A tyrosine on a β-strand was the most distinctive residue of this binding site, which also took in a short helix and nearby loops. The target was a Peptidase A2 domain-containing protein from an Anaerolineae bacterium, and the design was a 91-residue minibinder. All structures and binding outcomes here were computational estimates, and none was measured.

Target sequence: MPRIYLRVYIDPGQAEVVCNLLRADGLFERITAIVDTGAAISLFPNDLLNKLQYRIGGRDTFIIEQAGIANQAFQAVEAYVTMFLEDQFGNRTEPFEVLVWFADTDKALIGFAGILDRSILHIDMLQQQGWLEI

Starting binder sequence: MRREGDEYVFVADLRSPLGAERDPNSPLRVILNAARALMREYGEDAIDLLVMKNLEPNDDPDYQDVRITVRTKDEEVARIMLDVVDRLKRQ

The two are predicted to dock like this:
């Protein structure tokens, strides 16, 4: 399994990976995403829908519960996109199709479905080291 | 509409405003919702609907040319989707 290194940050703590999403013109749109083991499905900003090619998913609207005091609901577009992961050392996955959500957010998150659920995730915050084997 | 192997296939071209997927009244959103309804009734695999955006600049920056390709093994699903698309293009 190829290893894709994560950028691990301490303050604030998070692990990031570069996603390359297939555009309608055959080129790839790069976006940095946070690896989020609390997310069942990966999440991307709505504006990407204007650039990408996608296959429609079966669901239209989701309520996303956020940790904290109150639930926050928003609409999402569910679609299959093609992407590959990339690290700072030039390692890449082969392109793969994955079900994702597009929502009114400025954040990109990598979740379990089709990505983390078929990976070995290693994160060592003490050494600022992490990778996905996928 | 045509046959490609065991599938019925058709293509529709639309001029669509940016962000149309989020506009409940846009023709694109109506087409996507019709496909979702068919997927709920006939199964998630009943229809393959691909959306391609033309990224070439045009003379109206608020709009994009969009190509939709519909593939399905079920003739009834294909006819329903074609009817939806045809009605929207005549409006």
């Amino acid at each position: 399994m190829p290893r894709i290194y994560l950028r691990v940050y301490i303050d604030p703590g998070q692990a990031e990976v570069v996603c390359n999403l297939l555009r309608a013109d055959g080129l790839f749109e790069r976006i940095t995403a946070i690896v989020d083991t609390g997310a069942a499905i990966s999440l991307f900003p709505n504006d990407l829908l204007n650039k990408l090619q996608y296959r429609i998913g079966g669901r239209d609207t989701f309520i996303i519960e956020q940790a904290g005091i109150a639930n926050q609901a928003f609409q999402a577009v569910e679609a299959y996109v093609t992407m590959f992961l990339e690290d700072q050392f030039g390692n890449r996955t082969e392109p793969f199709e994955v079900l994702v959500w597009f929502a009114d957010t400025d954040k990109a998150l990598i979740g379990f479905a089709g990505i983390l659920d078929r990976s070995i995730l290693h994160i060592d915050m003490l050494q600022q080291q992490g990778w996905l084997e996928i | 509409m045509r046959r490609e192997g065991d599938e019925y296939v058709f293509v529709a071209d639309l001029r669509s405003p940016l962000g149309a997927e989020r506009d409940p009244n846009s023709p694109l959103r109506v087409i996507l919702n019709a496909a979702r309804a068919l997927m709920r009734e006939y199964g998630e695999d009943a229809i393959d609907l691909l959306v391609m955006k033309n990224l070439e600049p045009n003379d109206d920056p608020d709009y994009q040319d969009v190509r939709i390709t519909v593939r399905t093994k079920d003739e009834e699903v294909a006819r329903i989707m074609l009817d939806v698309v045809d009605r929207l293009k005549r409006q």

The binder's third strand paired with the target's strand at Tyr54 and Ile56, with the binder's first helix alongside. Each trial changed the baseline, meaning the best binder so far, and was compared with it.

## Trial 1: Leu49Trp

Binder Leu49, on the third strand, shared backbone hydrogen bonding with target Ile56 and packed against it. With Leu49Trp applied, predicted binding was greatly reduced. No reliable pose emerged, perhaps because the bulky indole crowded the paired strands.

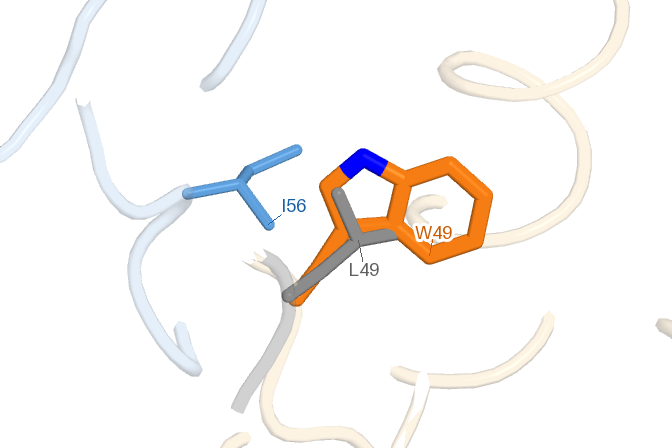
Leu49Trp near target Ile56, with the old side chain gray, the new one orange and target residues blue. The close-ups each come from a single predicted structure, whose polar contacts are dashed; the description keeps to bonds found in a majority of the models.

## Trial 2: Arg36Gln

Binder Arg36, on the first helix, rested against target Gly58. By the model's reckoning, Arg36Gln was a stronger binder, and it became the baseline. Glutamine packed against target Ile56, Gly58 and Arg59 and hydrogen-bonded to the Gly57 backbone. A shorter, neutral amide probably suited the accessible backbone of this glycine-rich loop.

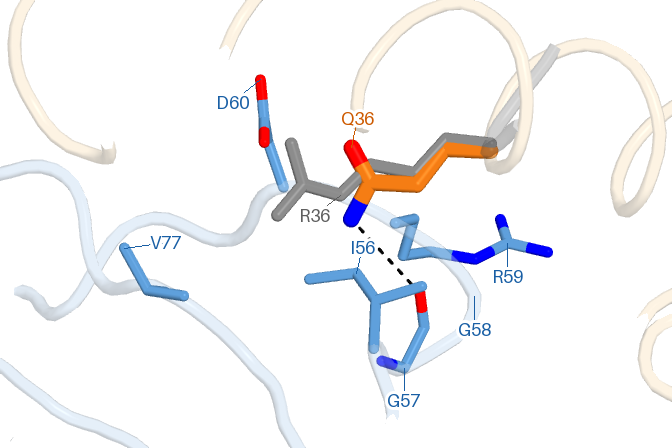
Arg36Gln beside target Ile56 through Asp60.

## Trial 3: Glu21Leu + Gln64Pro

The binder's loop residue Glu21 touched target Leu49 and hydrogen-bonded to Tyr54, while binder Gln64, on the fourth strand, bonded to the target's Asn50 backbone. This variant was predicted to be far weaker, and its placement was uncertain. Neither new side chain could form those bonds, and proline may also have distorted the strand.

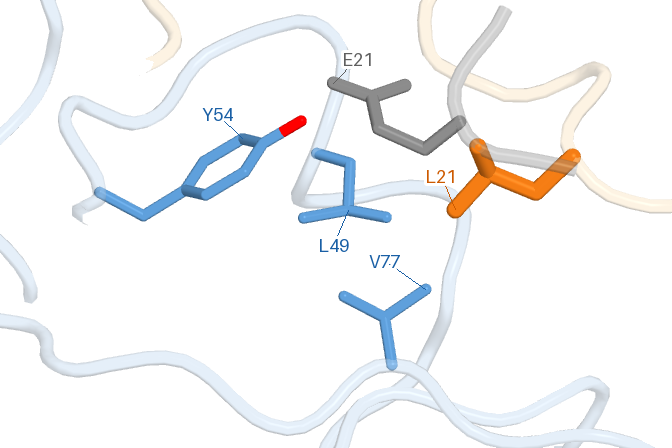
Glu21Leu with target Leu49, Tyr54 and Val77.

## Trial 4: Asp48Ser + Leu55Phe

Binder Asp48, on the third strand, lay against target Arg55, and the binder's loop residue Leu55 touched target Arg23 through Asp25 and Lys51. With both changes applied, modelled binding fell sharply, leaving no dependable pose. Either losing a negative charge beside arginine or enlarging the loop residue could have been responsible.

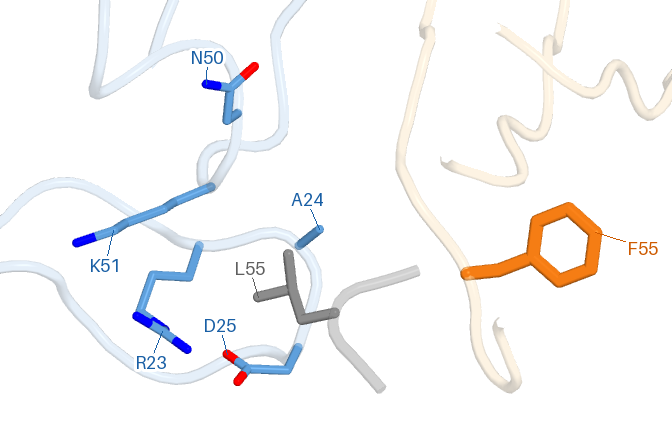
Leu55Phe overlaid on the earlier pose, near target Arg23, Ala24, Asp25 and Lys51.

## Trial 5: Leu32His

Binder Leu32, on the first helix, packed against target Ile56. The model rated Leu32His a much weaker binder and could not place it with confidence. A polar ring was probably a poor partner for isoleucine's hydrocarbon side chain.

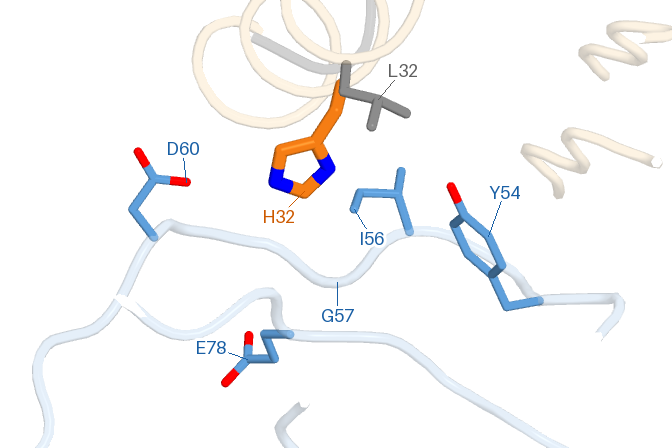
Leu32His overlaid on the earlier pose, near target Tyr54 and Ile56.

## Trial 6: Leu49Asp

Binder Leu49 sat against target Ile56 within the strand pairing. As a variant of the baseline, Leu49Asp was predicted to bind far more weakly. No trustworthy pose was found. Since tryptophan also fared badly, the position seemed to need both moderate size and nonpolar character.

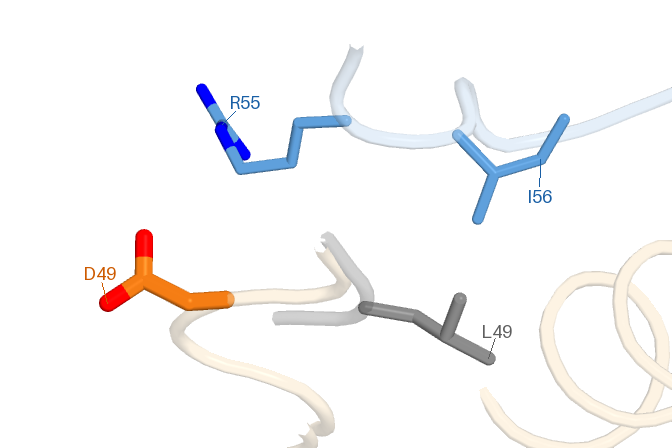
Leu49Asp overlaid on the earlier pose, beside target Arg55 and Ile56.

## Trial 7: Gly19Glu + Gln36Phe

The binder's loop residue Gly19 hydrogen-bonded through its backbone to target Asn50, and binder Gln36 bonded to the target's Gly57 backbone. With this pair applied, predicted binding was reduced.

Glu19 kept its backbone bond, while Phe36 lay along the target loop as far as Asp60 without hydrogen bonding. Binder Lys53 gained a bond to target Asn50, but binder Leu18 and Leu32 lost their packing on target Asn50 and Ile56, respectively. These losses may have outweighed the gains, though neither change could be blamed alone.

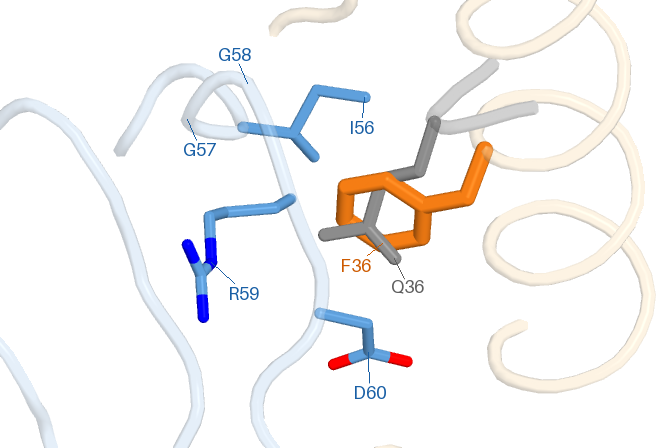
Gln36Phe along target Ile56 through Asp60.

## Trial 8: Val51Ile

Binder Val51, on the third strand, paired with the backbone of target Tyr54 and packed against that residue. By the model's reckoning, Val51Ile bound about as well as the baseline and was not kept. Both interactions survived, plausibly because isoleucine is also nonpolar, β-branched and suited to strands.

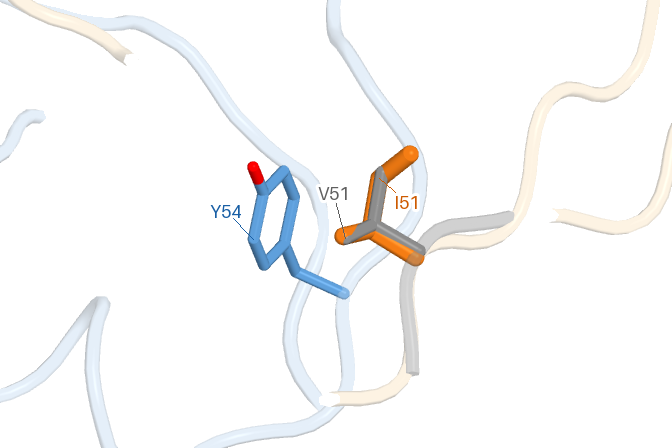
Val51Ile against target Tyr54.

## Trial 9: Val51Arg

Binder Val51 gave target Tyr54 a compact, nonpolar neighbor. Val51Arg was computed to be a far weaker binder, with no convincing pose. A long, charged side chain probably could not fit where valine and isoleucine did.

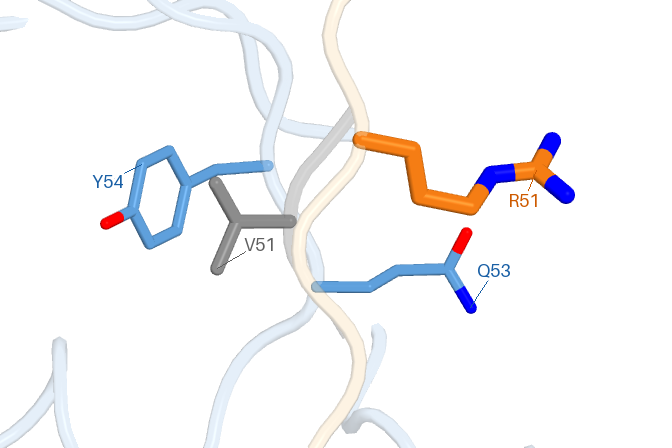
Val51Arg overlaid on the earlier pose, near target Gln53 and Tyr54.

## Trial 10: Leu28Met

Binder Leu28, on the first helix, only grazed target Tyr54. With Leu28Met applied, predicted binding dropped steeply and the pose became uncertain. So faint a contact did not explain the result, although leucine's shape may have supported the binder's own packing.

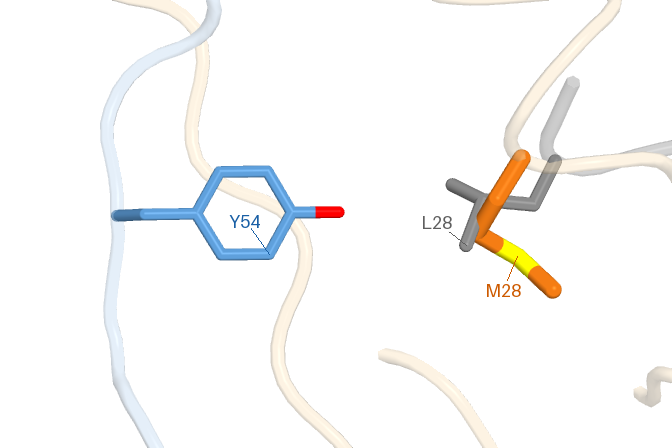
Leu28Met overlaid on the earlier pose, near target Tyr54.

## Trial 11: Glu21Gln + Gln36His

Binder Glu21 hydrogen-bonded to target Tyr54, and binder Gln36 to the target's Gly57 backbone. The model judged this variant much weaker and gave no reliable placement. Both replacements could still form hydrogen bonds, so charge at 21 or geometry at 36 may have mattered.

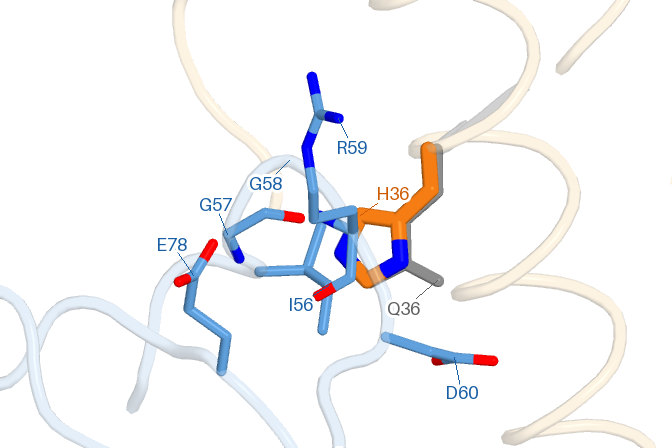
Gln36His overlaid on the earlier pose, beside target Ile56 through Asp60.

## Trial 12: Leu18Ile

The binder's loop residue Leu18 leaned on target Asn50. Leu18Ile was predicted to be about equally effective, so the baseline stood. Isoleucine only brushed that asparagine, and binder Gly19 lost its bond to it, suggesting that neither contact was essential.

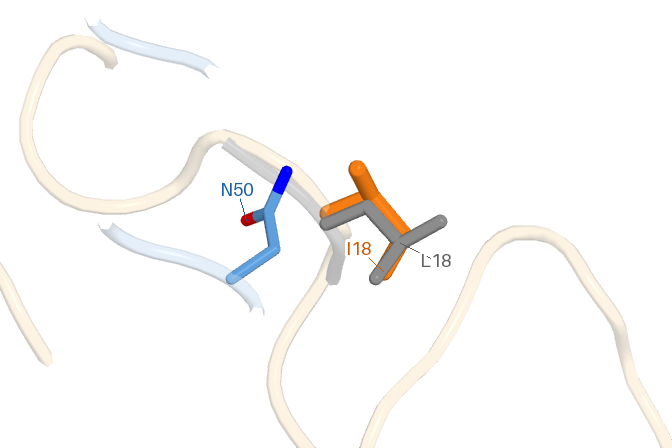
Leu18Ile near target Asn50.

## Trial 13: Tyr8Phe

Binder Tyr8, on the second strand, had no lasting contact with the target. With Tyr8Phe applied, predicted binding was roughly maintained, and the change was dropped. Phenylalanine also stayed clear of the target. Binder Gln36 gained a bond to the target's Arg59 backbone, with no evident benefit.

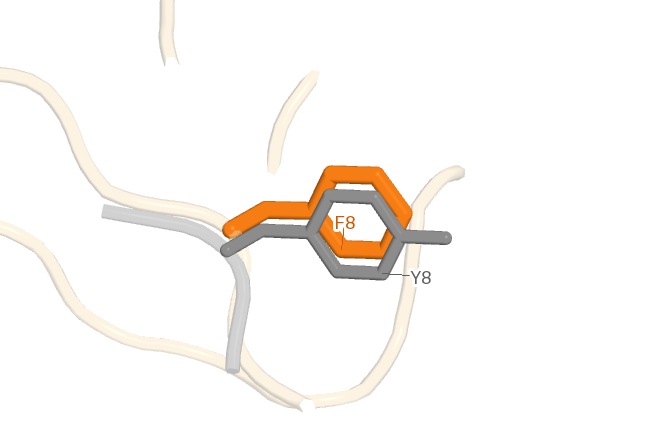
Tyr8Phe, with no target residue close enough to show.

## Trial 14: Leu28Tyr + Arg29Lys

On the binder's first helix, Leu28 skimmed target Tyr54 and Arg29 formed a salt bridge with target Asp60. By the model's reckoning, the variant was far weaker than the baseline.

Tyr28 hydrogen-bonded to target Tyr54, and Lys29 kept the bridge and bonded to target Thr61. Binder Glu21 also reached target Thr61 and Val77, while binder Gln36 bonded to the target's Arg59 backbone but left Gly58. These mostly added contacts did not explain the decline, though the methionine result cast suspicion on replacing Leu28.

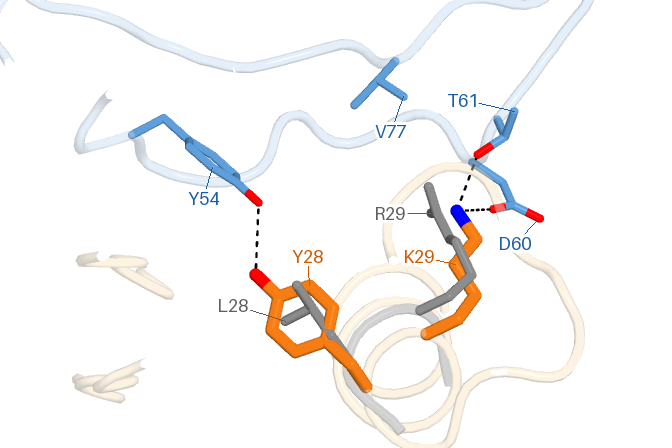
Leu28Tyr + Arg29Lys with target Tyr54, Asp60, Thr61 and Val77.

## Trial 15: Gln36Met + Met52Phe

Binder Gln36 bonded to the target's Gly57 backbone, and binder Met52, on the third strand, lightly touched target Ala24 and Gln53. This variant was expected to bind much more weakly, and its pose was unresolved. Losing the amide or adding a rigid ring could each have contributed.

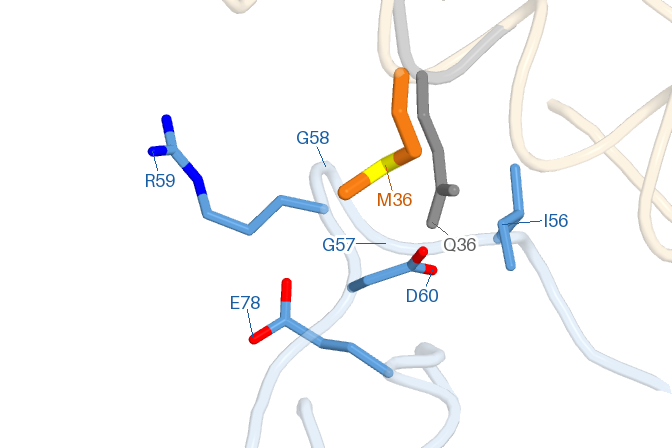
Gln36Met overlaid on the earlier pose, beside target Ile56 through Asp60.

## Trial 16: Ile68Leu

Binder Ile68, on the fourth strand, made no consistent target contact. With Ile68Leu applied, modelled binding was about the same, and the baseline stayed. Leucine made none either, so this conservative swap apparently left the interface alone.

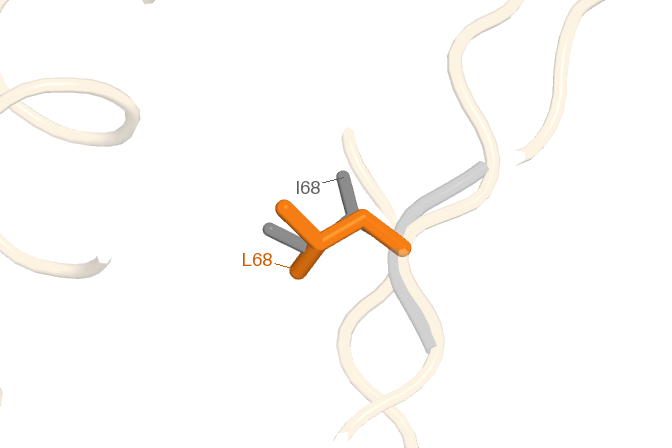
Ile68Leu, with no target residue near enough to draw.

## Trial 17: Leu18Lys + Met52Gln

Binder Leu18 rested on target Asn50, and binder Met52 made glancing contact with target Ala24 and Gln53. The model rated this variant a stronger binder, and both changes entered the baseline.

Lys18 still lay against target Asn50, while Gln52 packed on target Ala24 and Gln53 and hydrogen-bonded to the latter. Binder Gln36 added a bond to the target's Arg59 backbone. Binder Met39 lost contact with target Gly58, as did binder Leu55 with target Arg23 and Asp25. Polar side chains plausibly suited these polar partners, but neither change was tested alone.

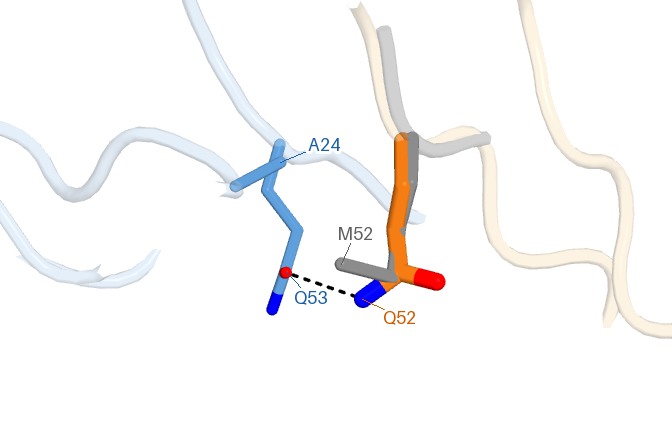
Met52Gln with target Ala24 and Gln53.

## Trial 18: Arg40Tyr + Leu49Arg

Binder Arg40, on the first helix, just reached target Gly58 and Asp60, while binder Leu49 packed against target Ile56. This variant was predicted to be far weaker and could not be placed reliably. Charge beside Ile56 was a likely cause, given the aspartate result, but Tyr40 may have contributed.

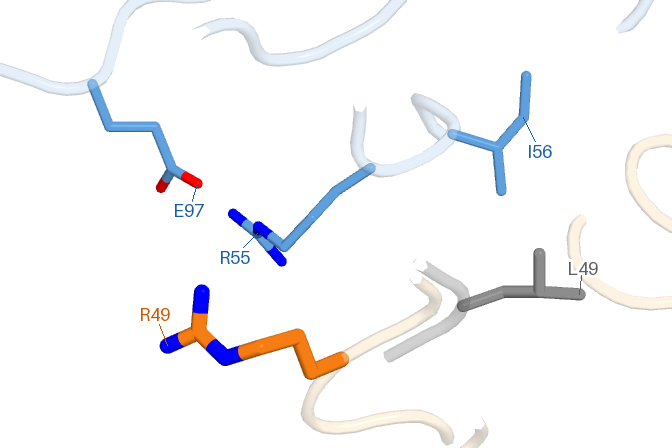
Leu49Arg overlaid on the earlier pose, near target Arg55, Ile56 and Glu97.

## What the predictions favored

The best design carried Leu18Lys + Arg36Gln + Met52Gln. It had a confidently modelled interface and was predicted to bind far better than the starting design.

Final binder sequence: MRREGDEYVFVADLRSPKGAERDPNSPLRVILNAAQALMREYGEDAIDLLVQKNLEPNDDPDYQDVRITVRTKDEEVARIMLDVVDRLKRQ

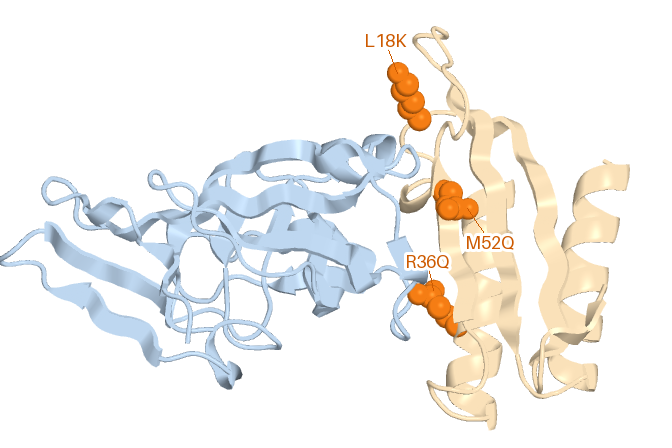
The final complex, with the target pale blue, the binder pale orange and side chains differing from the start as orange spheres.

The predictions favored strand pairing at target Tyr54 and Ile56, supported by moderate-sized aliphatic side chains: leucine at binder positions 32 and 49, and valine or isoleucine at 51. Leucine was also preferred at binder position 28, despite its slight contact.

Around that core, they favored polar partners. The clearest was binder Gln36 against the target's Gly57 to Arg59 backbone. Binder Gln52, facing target Gln53, and Lys18, facing target Asn50, were supported only as a pair. Binder Glu21, Arg29, Asp48 and Gln64 met target Tyr54, Asp60, Arg55 and Asn50, respectively, and looked worth keeping, though none was changed alone.

The predictions disfavored charged, polar or bulky replacements in the nonpolar core, and added hydrogen bonds did not by themselves signal a better design.